Client: My target is a gammaproteobacterial acetyltransferase, or possibly one domain of it: MTGLTRENPTTIAYVVKCYLSNAISTLELQTWAADVAGSGAAHPDYLLDLTTFDAPRFHVYEALGFSPSRTFSAEENDAIYGIAYLRDREVYESVDKARALQALRQNPSVRT

My starting design is an 88-residue minibinder: MEIKVHSVEPFNPDIGEADIYIEYGGKEYLVRLRVEPGDEYAKVIIFNVDDPSNYIERDFGFLASEVRRLSPELVARVLARVRAVLAQ

This is the structural model for those sequences.
């Protein structure tokens, strides 16, 4: 599994964005971390902390020890919020729900 | 009481937003700086994590050009205004 480090954070940045956007639950974050840690590949130590993460959402940054960042396209960002809306979750959105759902329909690979 | 900053996401020109993840008074807030095409000033949107549909939107007069750069100084100025809102 790549994209899990400060130097190359592409995967963890996506997972954290989904979590902070409420597109995935705390249990789903924990499950993902356990799956990666149990894969047999080398992984950063913070993944073990995520398997039992039970603090408020924004404390995920303390668990990682860094703030993962990547550029999301407007379509990716809208599709992530579309997942949250389809899961009937409360979302941080000051902008149109219909647009987010339309973006998800146009990008079905984000639906996982 | 002071704001704790968990993370600052840089301004994303494709979306027109920069997000600041904070904690104040034991509660988590998302502070969003939004710049629409053609805007001279940014909007500041404050989401309470526990009730995000009841957000606060303000125009504090921050220039769009400043938000696109999002210096640590600008973040501090934004959060001073946010703290005043959250305190009342």
């Amino acid at each position: 599994m790549t994209g899990l480090t400060r130097e190359n954070p592409t995967t963890i940045a996506y997972v954290v964005k989904c979590y902070l956007s409420n597109a995935i639950s705390t249990l789903e974050l924990q499950t993902w971390a356990a799956d990666v840690a149990g894969s047999g590949a080398a992984h950063p130590d913070y993944l073990l902390d995520l398997t039992t993460f039970d603090a408020p959402r924004f404390h995920v940054y303390e668990a990682l020890g860094f703030s993962p960042s990547r550029t999301f396209s407007a379509e990716e960002n809208d599709a992530i919020y579309g997942i949250a809306y389809l899961r009937d979750r409360e979302v941080y959105e000051s902008v149109d729900k219909a647009r987010a759902l339309q973006a998800l329909r146009q990008n079905p690979s984000v639906r996982t | 009481m002071e704001i704790k900053v968990h993370s600052v996401e840089p301004f994303n020109p494709d979306i027109g937003e920069a997000d600041i993840y904070i904690e104040y008074g034991g509660k988590e807030y998302l502070v969003r700086l939004r710049v629409e095409p053609g805007d001279e000033y940014a909007k500041v949107i404050i989401f309470n994590v526990d009730d995000p549909s009841n957000y606060i939107e303000r125009d504090f007069g921050f220039l769009a050009s400043e938000v696109r750069r999002l210096s640590p100084e600008l973040v501090a100025r934004v959060l001073a205004r946010v703290r005043a809102v959250l305190a009342q």

Where do they meet?

Consultant: The binder's strands and loops lie across target Phe58, His59 and Tyr61, reaching Lys17, the loop around Phe72, and the Glu90 to Glu93 loop. All structures and binding effects here are computed, not measured.

Client: Rate the binder mutant p.Glu28Asn/p.Phe47Leu: helps, hurts, or neutral?

Consultant: It is predicted to hurt. Binder Glu28, on strand 3, rests against target Pro56 and Phe58 and hydrogen-bonds to the backbone of Arg57 and Phe58. Binder Phe47, on strand 4, lies against target Tyr92 and Glu93. The mutant cannot be placed reliably, and either substitution could be responsible.

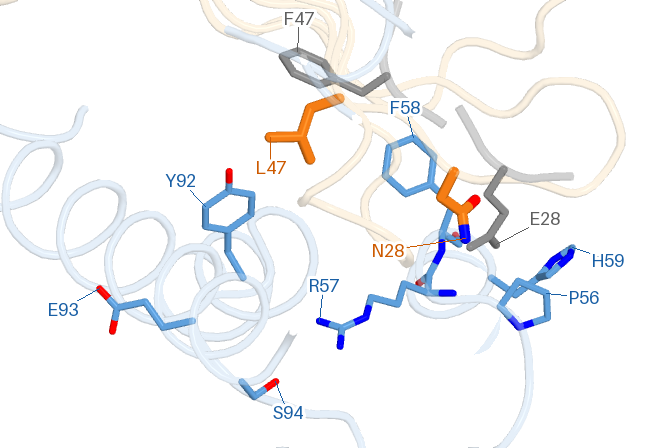
Binder p.Glu28Asn/p.Phe47Leu near target Phe58 and Tyr92, with old side chains gray, new ones orange and target residues blue. In every panel, a dashed line is a polar contact in that particular model; the discussion ignores those that don't recur across predictions.

Client: Does p.Glu28Tyr/p.Tyr29Val weaken or strengthen the grip?

Consultant: It weakens the predicted grip. Binder Tyr29 only grazes target Phe58, so losing the neighboring glutamate's hydrogen bonds seems the likelier cause, though the mutant's placement is uncertain.

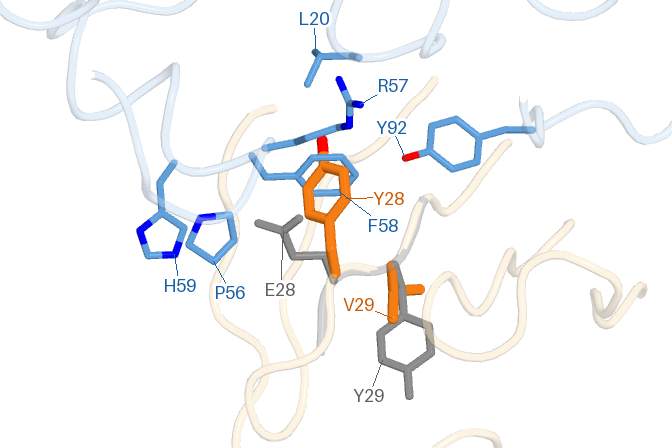
p.Glu28Tyr/p.Tyr29Val, overlaid on the earlier pose, near target Arg57 and Phe58.

Client: Would p.Glu23Tyr/p.Arg34Tyr bind better or worse than the best design so far?

Consultant: Worse, by prediction. Binder Glu23, on strand 2, hydrogen-bonds to target His59, while binder Arg34, on strand 3, has no lasting contact. With no dependable model of the complex, I can't divide the blame.

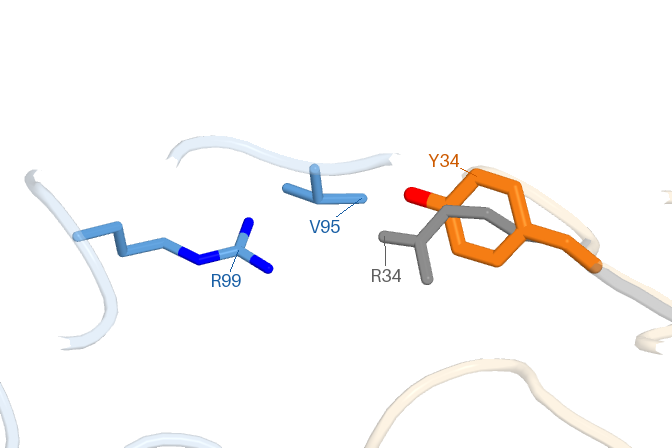
p.Arg34Tyr, overlaid on the earlier pose, near target Val95 and Arg99.

Client: How do you rate p.Glu28Lys/p.Arg34Lys?

Consultant: It hurts predicted binding and leaves the placement unclear. Position 34 keeps its charge, but 28 reverses it, and lysine cannot accept hydrogen bonds from the target's backbone NH groups as a carboxylate can.

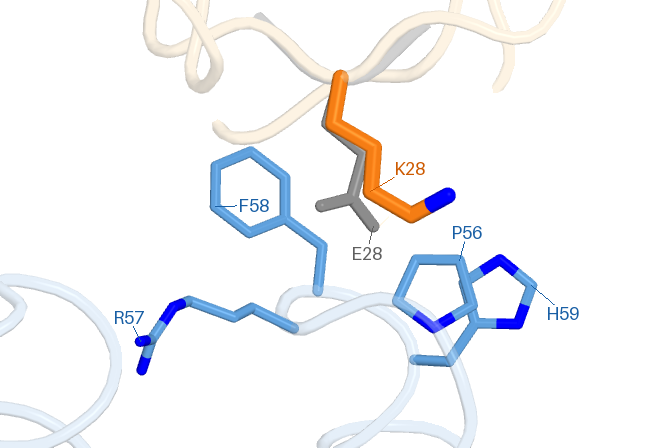
p.Glu28Lys, overlaid on the earlier pose, near target Arg57 and Phe58.

Client: What does p.Glu28Tyr alone do to the grip?

Consultant: It is expected to weaken it. This one substitution is enough to lose a trustworthy pose, suggesting that an aromatic ring cannot replace the carboxylate against the target's backbone.

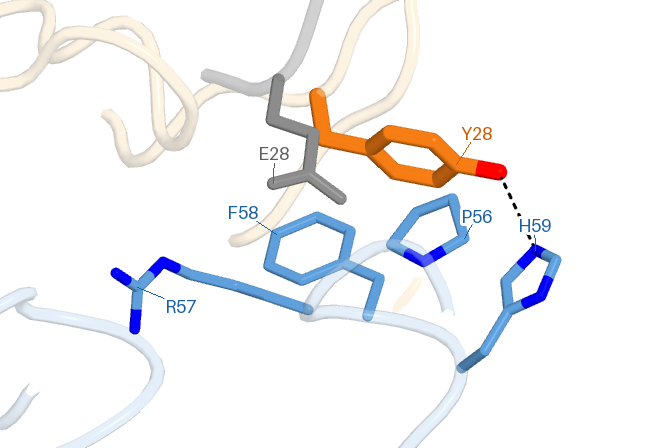
p.Glu28Tyr beside target Pro56 to His59.

Client: Would p.Val49Ala/p.Pro52Phe bind better or worse?

Consultant: Better, as modelled, so both substitutions carry forward. Binder loop residue 49 still touches target Phe58 as alanine. On strand 5, binder Phe52 keeps proline's contacts with target Glu90, Val91 and Tyr92 and adds Asn22. The larger ring plausibly fills more space, though the pair's effects aren't separated.

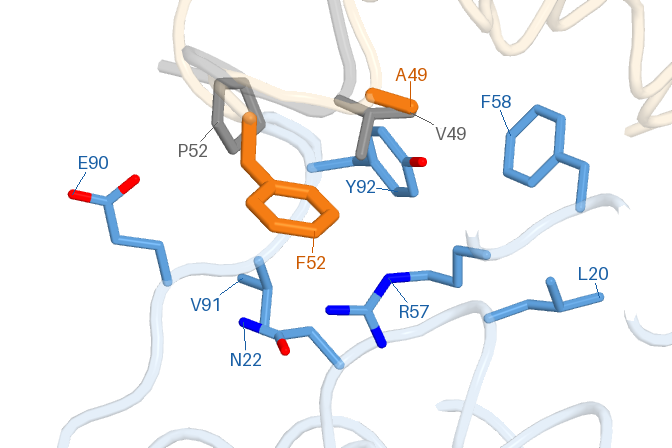
p.Val49Ala/p.Pro52Phe near target Asn22, Phe58 and Tyr92.

Client: Rate p.Ile22Thr/p.Tyr29Phe.

Consultant: It is predicted to help and becomes the best design so far. These binder positions, on strands 2 and 3, only brush target Phe58 before and after, so the contacts don't explain the gain.

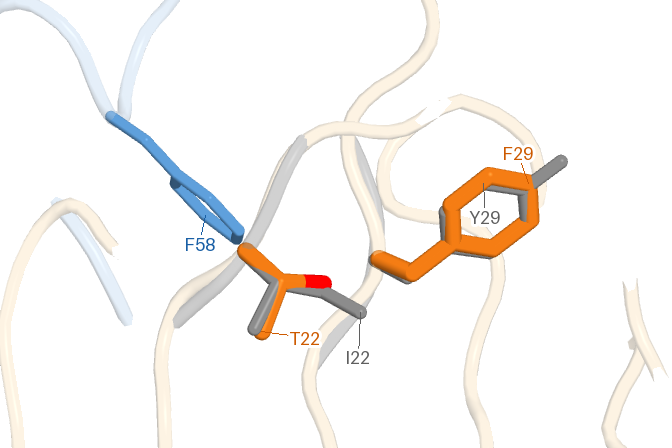
p.Ile22Thr/p.Tyr29Phe near target Phe58.

Client: Does p.Arg32Val/p.Phe52Lys tighten or loosen the grip?

Consultant: It loosens the computed grip greatly, leaving no reliable placement. Binder Arg32, on strand 3, only skims target Tyr81 and Tyr92, so I suspect the loss of the binder's Phe52 ring, whose packing a flexible lysine would struggle to match.

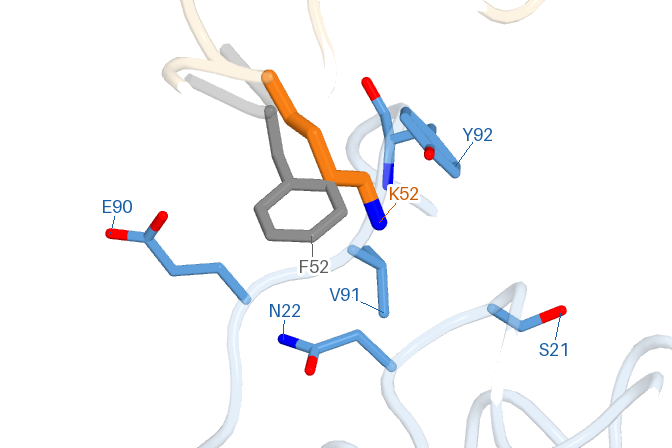
p.Phe52Lys, overlaid on the earlier pose, near target Asn22 and Glu90 to Tyr92.

Client: Would p.Glu28Arg/p.Ala49Gly do better or worse?

Consultant: Far worse in the prediction, with the pose in doubt. Arginine removes the binder's carboxylate beside target Arg57, and glycine removes a methyl group from beside target Phe58. Both could contribute.

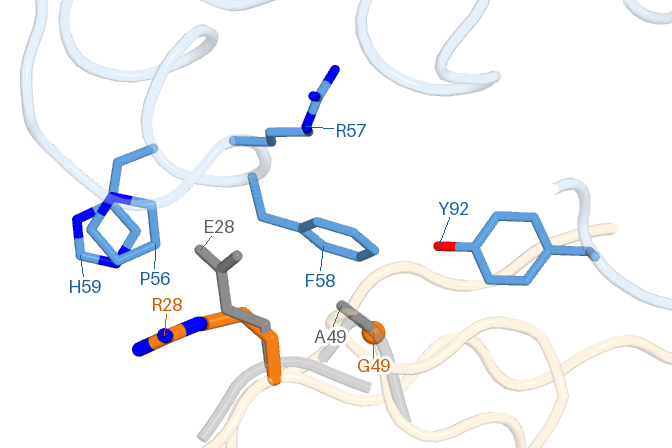
p.Glu28Arg/p.Ala49Gly near target Arg57 and Phe58.

Client: Does p.Glu23Asp/p.Leu30Met help or hurt?

Consultant: It hurts modelled binding. The shorter binder Asp23 loses the hydrogen bond to target His59. On strand 3, binder Met30 keeps leucine's contact with target Tyr92 and adds Phe58, but that extra packing brings no net benefit.

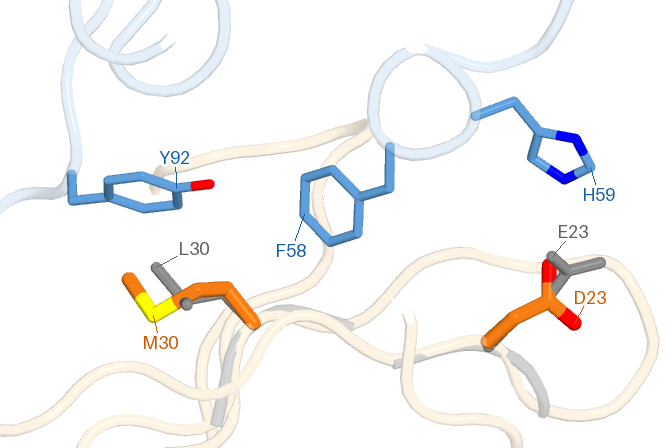
p.Glu23Asp/p.Leu30Met near target Phe58, His59 and Tyr92.

Client: Is the grip stronger or weaker with p.Glu28Asp/p.Ile45Leu?

Consultant: Weaker, by prediction. Binder Asp28 still packs and hydrogen-bonds at target Phe58 but loses Pro56 and Arg57, so length probably matters as well as charge. Binder position 45, on strand 4, makes no regular contact either way. The salt bridge from binder Asp19 to target Lys17 also disappears.

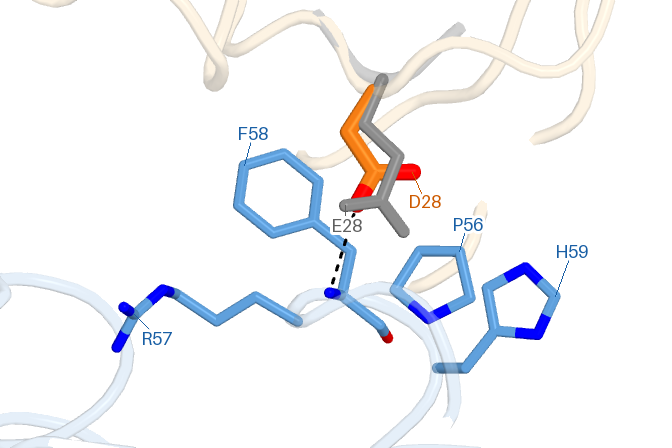
p.Glu28Asp beside target Pro56 to His59.

Client: Would p.Glu9Gln/p.Glu28Val bind better or worse?

Consultant: Worse, as computed. Binder Val28 keeps the packing on target Pro56 and Phe58 but cannot make glutamate's hydrogen bonds. Binder loop residue 9 trades its salt bridge with target Lys17 for a hydrogen bond to the target's Pro68 backbone, and binder Asp19 loses its bridge too.

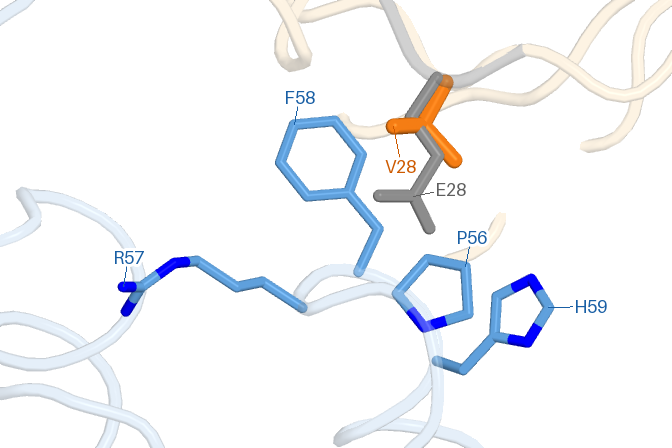
p.Glu28Val beside target Pro56 to His59.

Client: What is your rating of p.His6Tyr/p.Asp14Tyr?

Consultant: It is expected to help, and both tyrosines stay. On strand 1, binder His6 touches target Phe58 and His59 and hydrogen-bonds to Glu62. Its replacement packs against all three plus Tyr61, hydrogen-bonds to His59, and bonds through its backbone to Ser67. Binder loop residue 14 goes from grazing target Phe72 to Ala74 to resting on Thr71. The broader packing apparently outweighs the hydrogen bonds lost by binder Ser7 and Glu23.

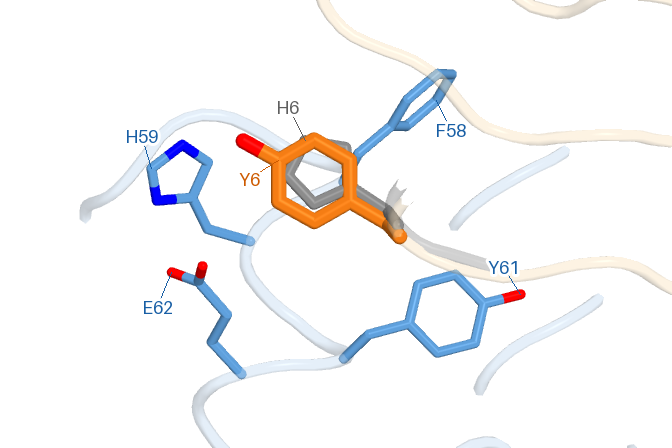
p.His6Tyr among target Phe58, His59, Tyr61 and Glu62.

Client: Does p.Tyr14Asp/p.Phe52Pro strengthen or weaken the grip?

Consultant: It sharply weakens the predicted grip. These reversions give up target Thr71 and Asn22 respectively, and binder Asp51 now sits near target Glu90, where like charges may repel.

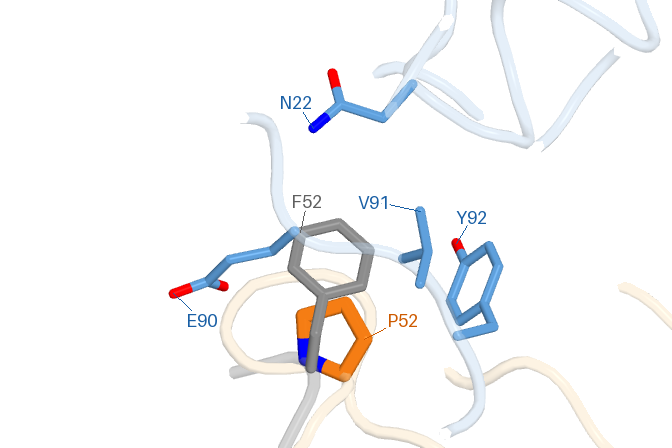
p.Phe52Pro near target Asn22 and Glu90 to Tyr92.

Client: Would p.Asn54Arg bind better or worse?

Consultant: Better in the model, making it the best design so far. Neither side chain at this strand 5 position holds a target contact, and binder Phe52 loses target Val91. Added positive charge might suit the target's acidic loop, but the contacts offer no explanation.

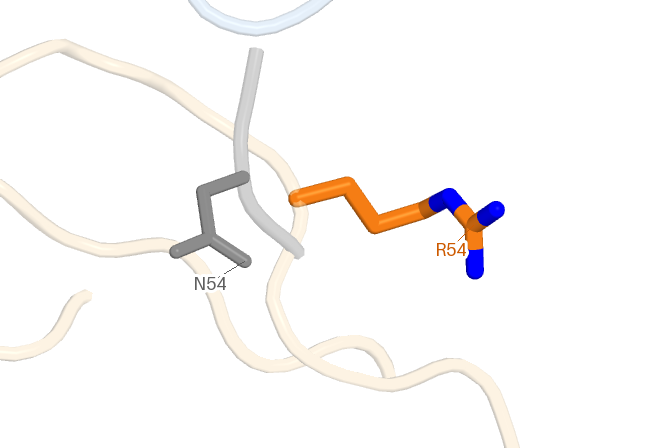
p.Asn54Arg, with no target residue close enough to draw.

Client: Rate p.Phe29Tyr/p.Phe52Pro.

Consultant: It is predicted to hurt badly. Binder residue 29 still just brushes target Phe58. Binder Pro52 regains target Val91 but loses Asn22, and binder Asp51 again approaches target Glu90. Proline is common to two large losses, which points toward position 52.

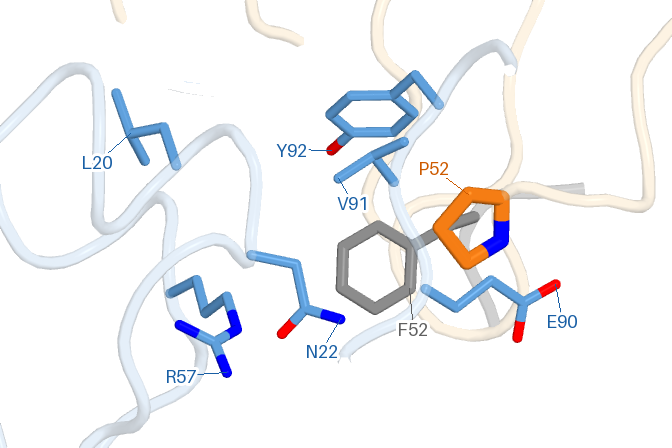
p.Phe52Pro near target Asn22, Glu90 and Tyr92.

Client: How does p.Ile15Met/p.Phe52Gln affect the grip?

Consultant: It weakens the computed grip greatly. Binder loop residue 15 keeps target Asn77 and adds Ala74, but binder Gln52 holds only target Glu90 and Tyr92, missing Asn22. Binder Arg32 and Arg34 also lose their salt bridges to target Glu93. A flexible amide seems a poor stand-in for the ring.

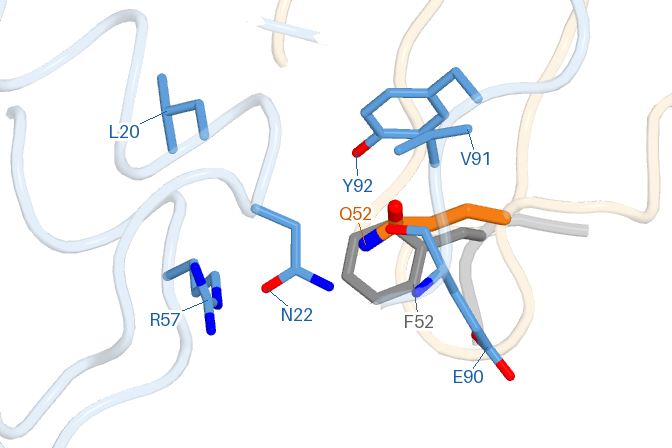
p.Phe52Gln near target Asn22, Glu90 and Tyr92.

Client: Would p.Glu28Val/p.Phe47Trp be better or worse?

Consultant: Far worse, by prediction. Binder Trp47 keeps the packing on target Tyr92 and Glu93 and adds a hydrogen bond to the Tyr92 backbone. Binder Val28, however, retains only packing on target Phe58, and the missing glutamate is the likelier cause.

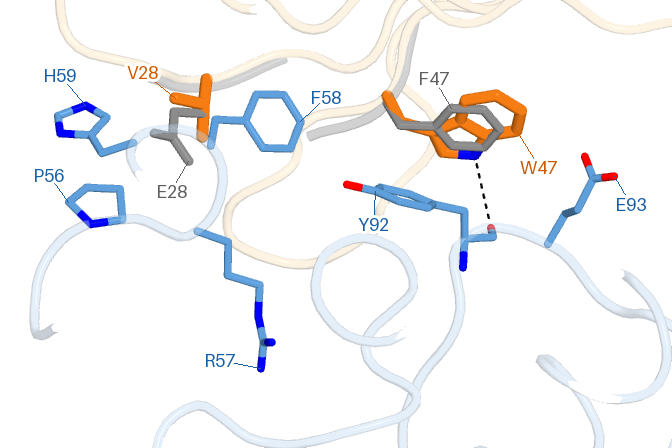
p.Glu28Val/p.Phe47Trp near target Phe58, Tyr92 and Glu93.

Client: Does p.Ser7Phe/p.Thr22Ile help or hurt?

Consultant: It hurts predicted binding severely. On strand 1, binder Phe7 extends serine's contact with target Tyr61 to Ser67 and Ser69, but binder Tyr6 loses its backbone hydrogen bond to target Ser67. The ring may push the strand aside. Binder residue 22 still only grazes target Phe58, yet its reversion could also matter.

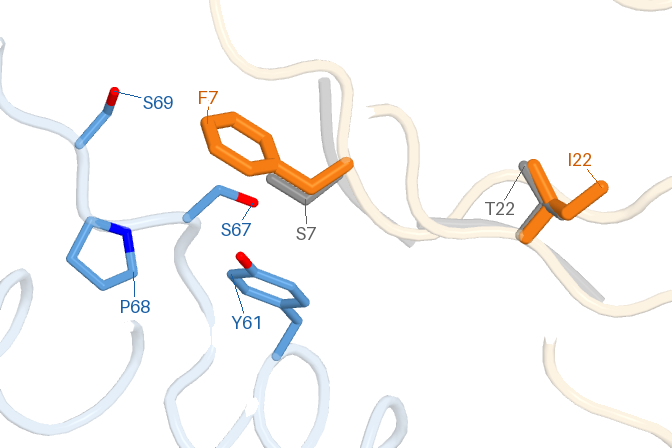
p.Ser7Phe/p.Thr22Ile near target Tyr61, Ser67 and Ser69.

Client: Which design is best overall?

Consultant: The one carrying p.His6Tyr/p.Asp14Tyr/p.Ile22Thr/p.Tyr29Phe/p.Val49Ala/p.Pro52Phe/p.Asn54Arg, predicted to bind far better than the start, with a confidently modelled interface: MEIKVYSVEPFNPYIGEADIYTEYGGKEFLVRLRVEPGDEYAKVIIFNADDFSRYIERDFGFLASEVRRLSPELVARVLARVRAVLAQ

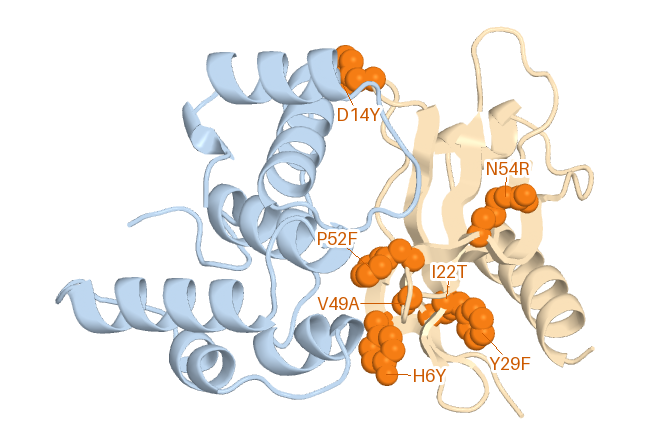
The final complex, target pale blue and binder pale orange, with side chains that differ from the start as orange spheres.

Client: What does this target want from a binder?

Consultant: The predictions favor glutamate at binder position 28, long enough to bond to the backbone of both target Arg57 and Phe58. They also favor aromatic rings: binder Phe52 against target Asn22, Glu90 and Tyr92, binder Tyr6 across target Phe58, His59, Tyr61 and Glu62, and binder Tyr14 on target Thr71, though each arrives with a second substitution. Binder Tyr21, Leu30, Phe47 and Ala49 complete the packing around target Phe58 and Tyr92.

Around that core, the favored design pairs binder Glu9 and Asp19 with target Lys17, binder Lys4 with target Glu62, and binder Arg32 and Arg34 with target Glu93. It also keeps binder Thr22, Phe29 and Arg54, for reasons the contacts don't reveal.

The predictions argue against replacing binder Glu28, even with aspartate, against proline, lysine or glutamine at 52, and more tentatively against bulk at 7. Extra contacts are no guarantee of a gain when an existing hydrogen bond is lost.